# Fitting a minibinder to a Paramecium protein phosphatase

This site on a Paramecium protein phosphatase mixes aromatic rings with amides and charged groups. A binder has to cover the rings without stranding their polar neighbours, which give up contact with water when buried.

Target sequence: MFFLFFINIAVQCLQFQSFVHIIPHPDKVAKGGEDAYYANENLLAVADGVGGWNNHGVDPSKYSKTLCENIKEYSHLDNPKQIMQIASELTNHILGSSTLVILKLIDNILNVANIGDCGYTIIRNQEIFHQSEEQQHSFNFPFQLGQQGDSAQLAQEFQHILQINDIIIVGSDGLYDNLDENQILNIINQYGVSQKSAQLLAKTSFQYSLDKKYNSPFAKRAQRSKIKFIGGKSDDITVIVARVINHNEL

Starting minibinder, 65 residues long: MPDFDDDDDAFEQLRRLVRRAQEELKELYGIDDPDFDPDNIDLGDDDDDFKAQMLYLQLRRAALQ

Computed backbone of the complex, before any changes:
Amino acid sequence: MFFLFFINIAVQCLQFQSFVHIIPHPDKVAKGGEDAYYANENLLAVADGVGGWNNHGVDPSKYSKTLCENIKEYSHLDNPKQIMQIASELTNHILGSSTLVILKLIDNILNVANIGDCGYTIIRNQEIFHQSEEQQHSFNFPFQLGQQGDSAQLAQEFQHILQINDIIIVGSDGLYDNLDENQILNIINQYGVSQKSAQLLAKTSFQYSLDKKYNSPFAKRAQRSKIKFIGGKSDDITVIVARVINHNEL
Amino acid sequence: MPDFDDDDDAFEQLRRLVRRAQEELKELYGIDDPDFDPDNIDLGDDDDDFKAQMLYLQLRRAALQ
């Protein structure tokens, strides 16, 4: 028994095969919305520019998109919180603010840094293995990066040991305000991991976001905070669907 | 996670956050701005909520410096 436990277990070098789909908020289609993302074989990131800036002559899409350009430049670093700190520092000359989630895969360990209400879901063996929770100061007030925003040092950090065929979903609150984890799971279990399933998650979120009678995840959270709200939450929608594969499979 | 009264709605929670940040500046750094009254923030309007949120972040950043 003890001898078998001390034989070296080979560390698998895993990577992502990912698919992305974005549906901008209807009022923001011309500029492609205010979400941004970056994805490669070992890093997934979603940024959600804070829309309130629009009423003050500031386009938050410039902040969120520049943030993801800086994440791309530093994506080789191992620590997602360090990547977030550097990207924030390089972006904070631009007015605006954004939430951000970064998932960095090193060997078989998924390292996560999260500031705000973007999120991620891990599906294993057709079941929810993990569902992230929002980081917010109060209802509908997320932690956020920006010139006067929260420090990246306040980002939540998580680690998960991954397995081949794990499925990772990453999204802005346009996804998670409109679909709960079981609705996401059911779509993935039925349609698998592909560009089609990324499109379906985004389209289903969009359809629910316009349904004024749907008891959305956002509406449920509003009720718990004593705010009367019914229906979906109209928003930019960003969805990354990734399958975890062996590094050598591509 | 803030420790809010169970009877508070989200607008009352945001007002309490701003008040707490103002009190923290006063207690830790001696900063007192009598023109700054969280009870005069008109919460419930989307833009006024945004302004209160940005004010909270600004006050919190000042308290940490």
């Amino acid at each position: 028994m003890f001898f078998l436990f001390f034989i070296n277990i080979a560390v698998q070098c895993l990577q992502f095969q990912s698919f992305v789909h974005i549906i901008p908020h209807p009022d923001k289609v011309a500029k492609g919305g205010e979400d941004a993302y970056y994805a490669n074989e070992n890093l997934l990131a979603v940024a959600d520019g804070v829309g309130g800036w629009n009423n003050h002559g500031v386009d938050p899409s410039k902040y969120s998109k520049t943030l993801c350009e800086n994440i791309k430049e530093y994506s080789h670093l191992d620590n997602p919180k360090q990547i977030m700190q550097i990207a924030s520092e390089l972006t904070n000359h631009i007015l605006g603010s954004s939430t951000l989630v970064i998932l960095k895969l090193i060997d078989n360990i998924l390292n996560v840094a999260n500031i705000g209400d973007c999120g991620y879901t891990i599906i294993r063996n057709q079941e929810i293995f993990h569902q992230s929770e929002e980081q917010q100061h109060s209802f509908n007030f997320p932690f956020q990066l920006g010139q006067q925003g929260d420090s990246a040092q306040l980002a939540q950090e998580f680690q998960h040991i991954l397995q081949i065929n794990d499925i990772i979903i990453v999204g802005s609150d346009g996804l998670y305000d409109n679909l709960d984890e079981n609705q996401i799971l059911n779509i993935i279990n039925q349609y698998g991991v592909s560009q089609k399933s990324a499109q379906l998650l985004a389209k289903t979120s969009f359809q629910y976001s316009l349904d004024k009678k749907y008891n959305s995840p956002f509406a449920k959270r509003a009720q718990r905070s004593k705010i009367k709200f019914i229906g979906g939450k109209s928003d930019d929608i960003t969805v990354i669907v990734a399958r975890v594969i062996n590094h050598n499979e591509l | 996670m803030p420790d809010f009264d169970d009877d508070d709605d989200a607008f009352e929670q945001l007002r309490r956050l701003v008040r707490r940040a103002q009190e923290e500046l006063k207690e830790l750094y001696g900063i007192d701005d009598p023109d700054f009254d969280p009870d005069n923030i008109d919460l419930g309007d989307d833009d006024d909520d945004f302004k209160a949120q940005m004010l909270y972040l600004q006050l919190r950043r000042a308290a940490l410096q």

All the structures and effects on binding described here come from computation, and none from measurement.

Target residues are always labelled as such; all others belong to the binder. At the start, the binder's helix 2 makes the contacts. D47, F50, K51 and M54 meet the patch around target W53 and H56, while Q53, Y56 and L57 surround target F141. R60 and R61 reach target D150 and Q148, respectively.

## 1. D6->E + R60->H

D6, in a loop, has no lasting target contact, while R60 forms a salt bridge with target D150. The pair is predicted to be harmless but no improvement, so the start remains the running best. E6 grazes target K226, and H60 loses the bridge, which suggests that this charge pair is dispensable here.

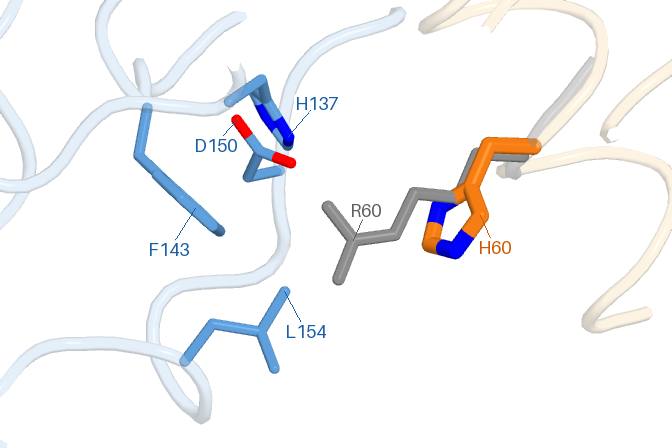
R60->H near target H137, F143, D150 and L154, with the old side chain gray, the new one orange and target residues blue. Dashes in these pictures mark polar contacts in a single prediction; the text follows the consensus of the predictions, so the two can differ.

## 2. Q13->M + Q53->T

Q13, in helix 1, does not engage the target, whereas Q53 rests against target F141. This mutant is predicted to bind far worse. It yields no reliable bound structure, but one possibility is that short, branched threonine lacks glutamine's reach and suits the helix poorly.

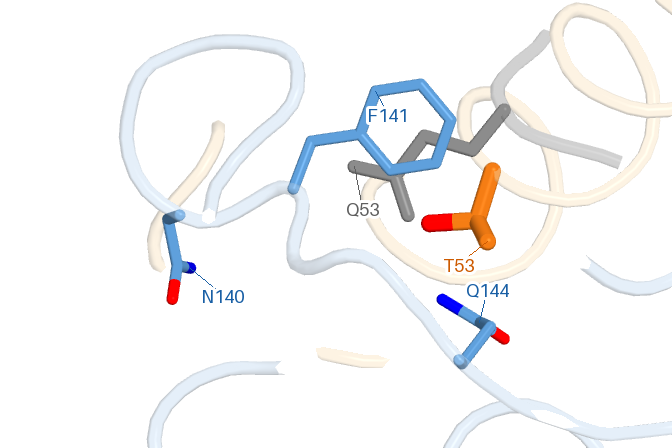
Q53->T beside target N140, F141 and Q144.

## 3. F4->W + Q53->R

The loop residue F4 has no regular partner on the target, and Q53 lies on target F141. The mutant comes out behind in the prediction, with its placement uncertain. Arginine has ample reach, so its charge or size may be at fault, though the tryptophan could also contribute.

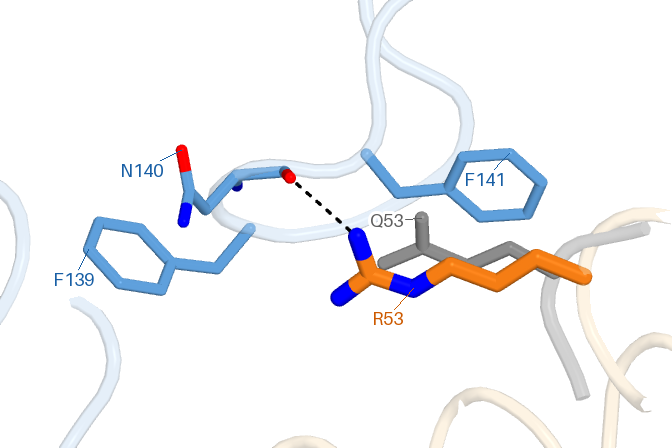
Q53->R beside target F139, N140 and F141.

## 4. P2->Q + R60->F

P2 is a loop residue without stable target contacts; R60 pairs with target D150. The mutant is expected to be a weaker binder, and its contacts cannot be assigned. Since histidine is tolerated at position 60, losing the bridge seems an insufficient explanation. A wholly nonpolar ring may sit badly beside the target's aspartate, or the proline may matter.

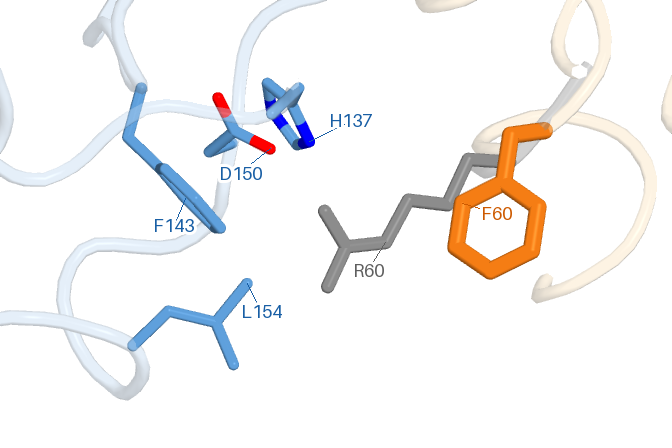
R60->F near target H137, F143, D150 and L154.

## 5. F50->T + R61->S

F50 nestles against target V50, G52, W53 and H56, and R61 leans on target Q148. Together the swaps are predicted to be very harmful. No dependable binding geometry emerges. Removing the ring from such a broad contact is a likely cause, although shortening R61 may add to the loss.

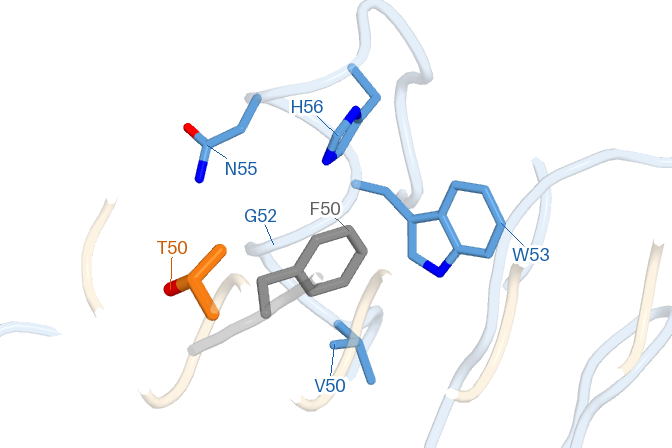
F50->T among target V50, G52, W53, N55 and H56.

## 6. Q13->T + Q53->F

Q13 has no settled target contact, while Q53 touches target F141. The mutant comes out far behind in the prediction, without a trustworthy bound arrangement. Small, charged and aromatic replacements at position 53 have all accompanied losses. Each has a companion swap, but the pattern suggests that glutamine's shape and neutral amide suit this spot.

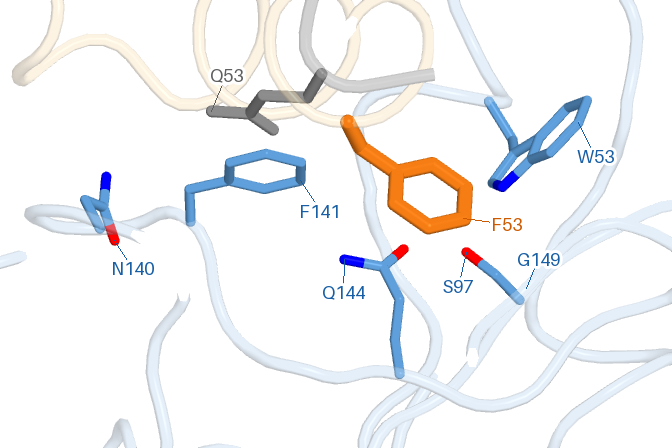
Q53->F near target W53, N140, F141 and Q144.

## 7. Q13->N + L14->V

Neither of these helix 1 residues consistently touches the target. The mutant is predicted to bind about as well as the start, which stays the running best. The shorter side chains make no contacts either, which may explain the tolerance. Elsewhere, Y29 comes to rest on target Q147 without evident benefit.

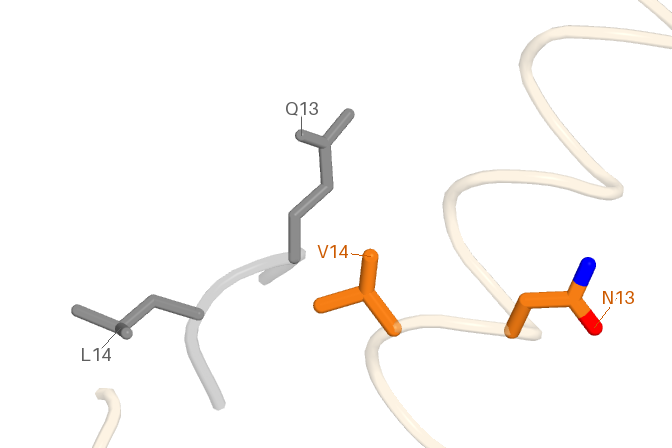
Q13->N + L14->V, with the old binder laid onto the new pose and no target residue close enough to draw.

## 8. A10->G + E24->K

A10 and E24, both in helix 1, lack lasting target contacts. This mutant is predicted to bind far better and becomes the running best, carrying both swaps forward. The backbone of G10 now hydrogen-bonds to the backbone of target S225, while K24 finds no partner. Losing a methyl group may let the main chain settle more comfortably against the target. The charge reversal could also help this acidic binder indirectly.

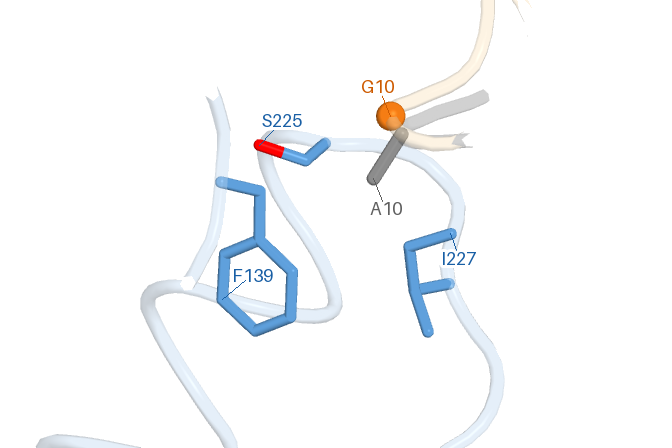
A10->G beside target F139, S225 and I227.

## 9. D45->N + R61->H

D45 sits in a loop without engaging the target, and R61 lies against target Q148. The pair is predicted to be helpful, and both swaps join the running best. N45 remains unengaged, and H61 still lies against target Q148. A compact ring may be cheaper to hold still than a flexible arginine, but the contacts alone do not explain the gain.

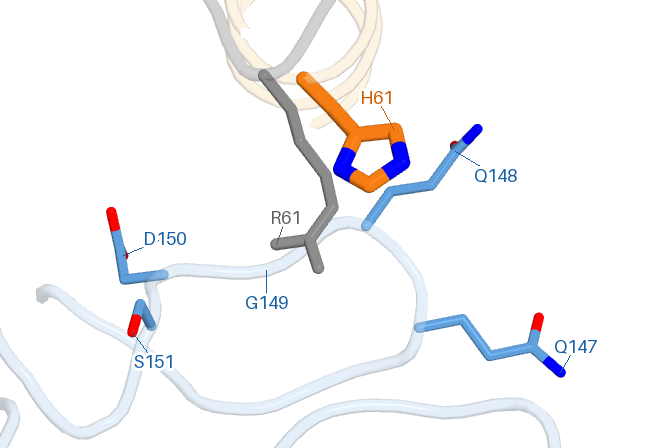
R61->H beside target Q147, Q148, G149 and D150.

## 10. D9->S + H61->R

In the running best, the loop residue D9 rests on target K226, and H61 on target Q148. The mutant is expected to be a weaker binder. S9 only brushes target S225 and K226. R61 keeps its predecessor's contact and adds a hydrogen bond to the backbone of target Q147, so an extra bond is no guarantee of improvement. Losing the negative charge near the target's lysine may be part of the cost.

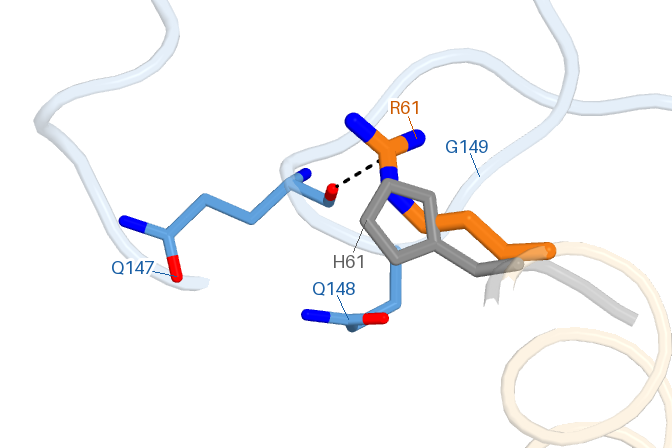
H61->R beside target Q147, Q148 and G149.

## 11. G10->A + L28->K

G10 shares a backbone hydrogen bond with target S225, while L28, also in helix 1, has no regular target contact. The mutant is predicted to bind much worse. Yet A10 keeps the bond and gains contact with target F139 and I227, and K28 stays unengaged, so the contacts offer no clear explanation. The methyl group may strain a close fit, or lysine may unsettle the binder's own packing.

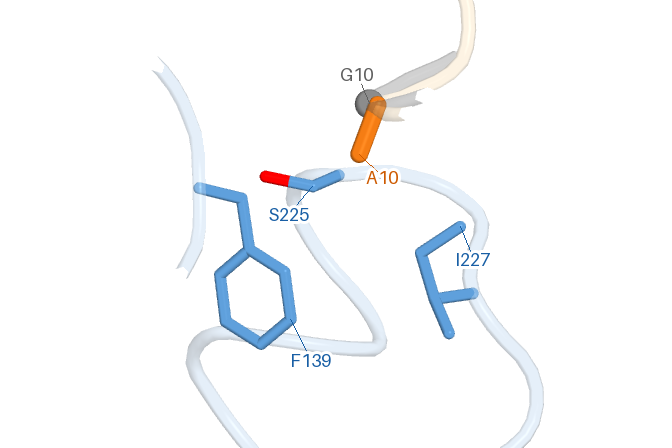
G10->A beside target F139, S225 and I227.

## 12. D8->T + Y56->L

D8, in a loop, grazes target K226; Y56 presses against target H137 and F141. The pair is predicted to be very harmful. T8 loses its light contact, and L56 retains only target F141. Although R60 now meets target H137, L14 and L17 in helix 1 lose the contacts they have acquired with target F141, and L17 also leaves target H137. The tyrosine ring plausibly organizes a cluster involving both helices.

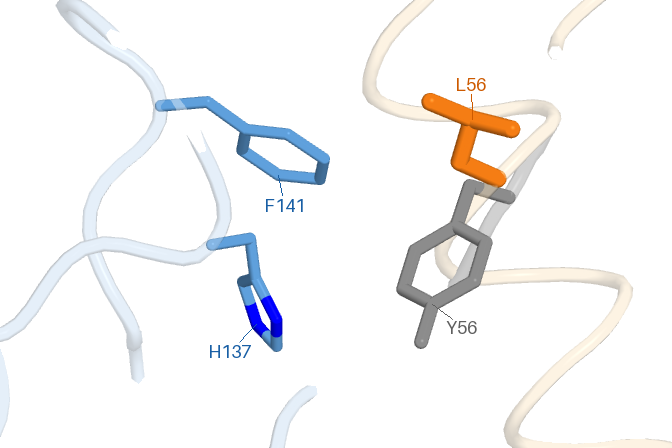
Y56->L beside target H137 and F141.

## 13. D9->S + Q58->R

D9 lies against target K226, and Q58, in helix 2, just reaches target Q148. The mutant comes out behind in the prediction. S9 still touches target K226 and R58 sits more fully on target Q148, but the backbone hydrogen bond between D6 and target K226 disappears. Both mutants containing S9 fall behind, suggesting that aspartate helps hold this loop by the lysine.

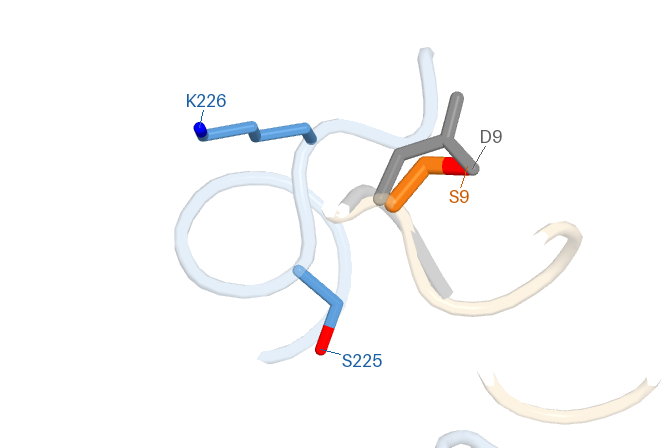
D9->S beside target S225 and K226.

## 14. D6->E + Q58->R

D6 makes a backbone hydrogen bond to target K226, and Q58 skims target Q148. These swaps are predicted to be harmless but bring no gain, and neither is kept. E6 preserves the bond, as a backbone interaction often allows, and R58 makes only light contact. This points to D9->S as the likelier problem in the previous mutant.

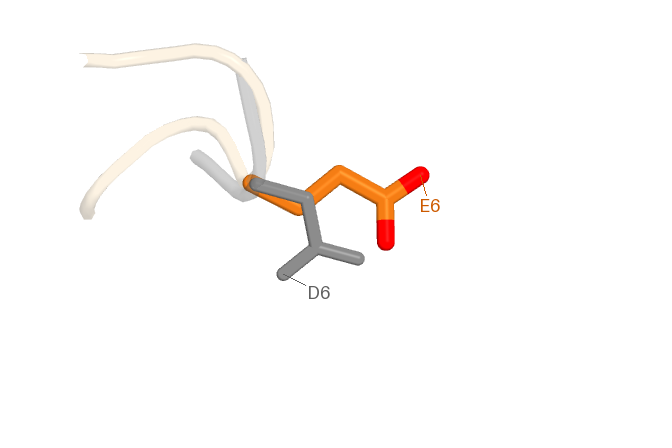
D6->E, with no target residue close enough to draw.

## 15. Q58->R + H61->R

Both old residues touch target Q148, Q58 only lightly. The mutant is predicted to bind worse. R58 remains marginal, while R61 again rests on target Q148 and bonds to the backbone of target Q147. Because Q58->R appears tolerated in mutant 14, the loss probably reflects a preference for histidine at position 61, though repulsion between nearby arginines could contribute.

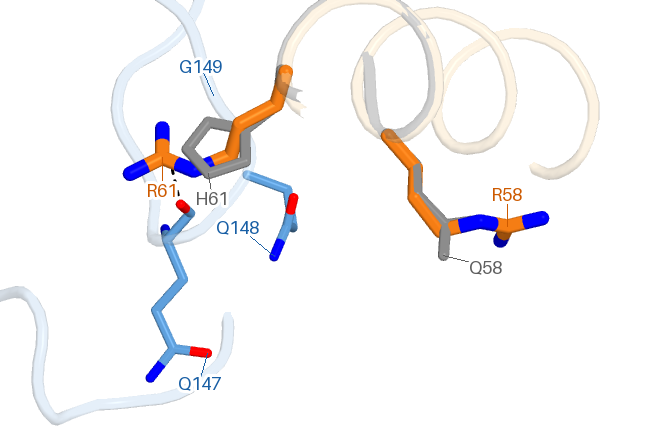
Q58->R + H61->R near target Q147, Q148 and G149.

## 16. F50->Y + K51->R

F50 covers target V50, G52, W53 and H56, and K51 lies along target H56. The mutant is expected to be a far weaker binder, and it cannot be placed with confidence. Both swaps are chemically conservative, so the fit here may be tight, with little room for tyrosine's hydroxyl or arginine's broader tip.

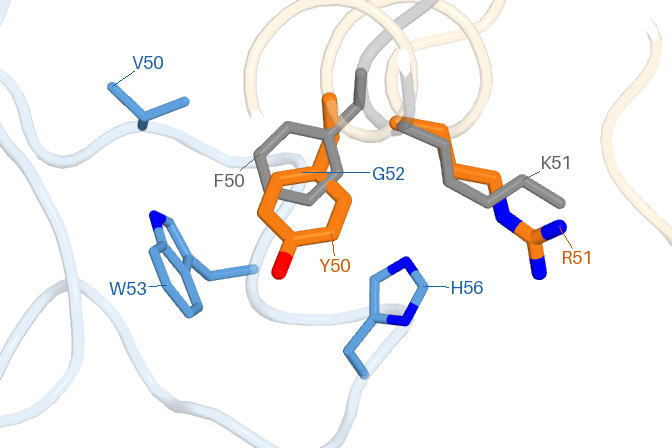
F50->Y + K51->R beside target V50, G52, W53 and H56.

## 17. K51->T + Q58->H

K51 rests along target H56, while Q58 brushes target Q148. The mutant comes out far behind in the prediction. T51 and H58 only graze those respective partners, and the binder shifts. Y29 gains contacts with target W53, Q147 and Q148, but D6 and D9 let go of target K226, and G10 of target S225. Lysine's long chain may help set the orientation of the whole binder.

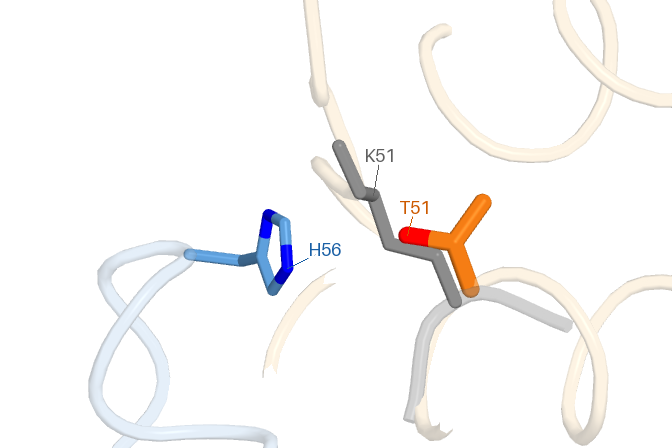
K51->T beside target H56.

## What this target wants

The overall best is mutant 9, which differs from the start by A10->G + E24->K + D45->N + R61->H. It is predicted to bind far better than the start, with a confidently modelled interface.

Final sequence: MPDFDDDDDGFEQLRRLVRRAQEKLKELYGIDDPDFDPDNIDLGNDDDDFKAQMLYLQLRHAALQ

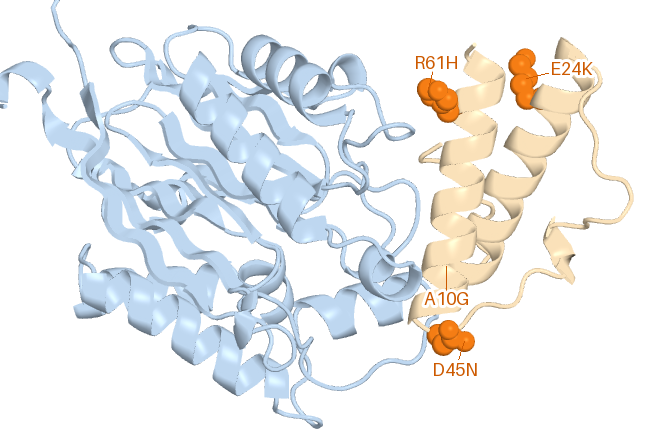
The whole final complex, with the target pale blue, the binder pale orange and side chains that differ from the start as orange spheres.

The predictions favor a closely fitted helix 2. At the patch around target W53 and H56, they prefer an unsubstituted ring at F50 and a long, slender side chain at K51, accompanied by D47 and M54. Around target F141, they favor an aromatic Y56 and a neutral amide at Q53, which also hydrogen-bonds to the backbone of target N140. L14, L17 and L57 complete that cluster. Histidine appears better than arginine at position 61, while position 60 seems to accept either.

At the binder's N-terminal end, the predictions favor glycine at position 10 against target S225 and an acidic D9 beside target K226. D6 adds a backbone hydrogen bond to that lysine, and F11 covers target I227.

The predictions argue against shrinking F50, K51 or Y56, enlarging G10 or the F50 and K51 pair, replacing Q53, or putting phenylalanine at position 60. Because the swaps come in pairs, each of these single-position preferences remains an inference.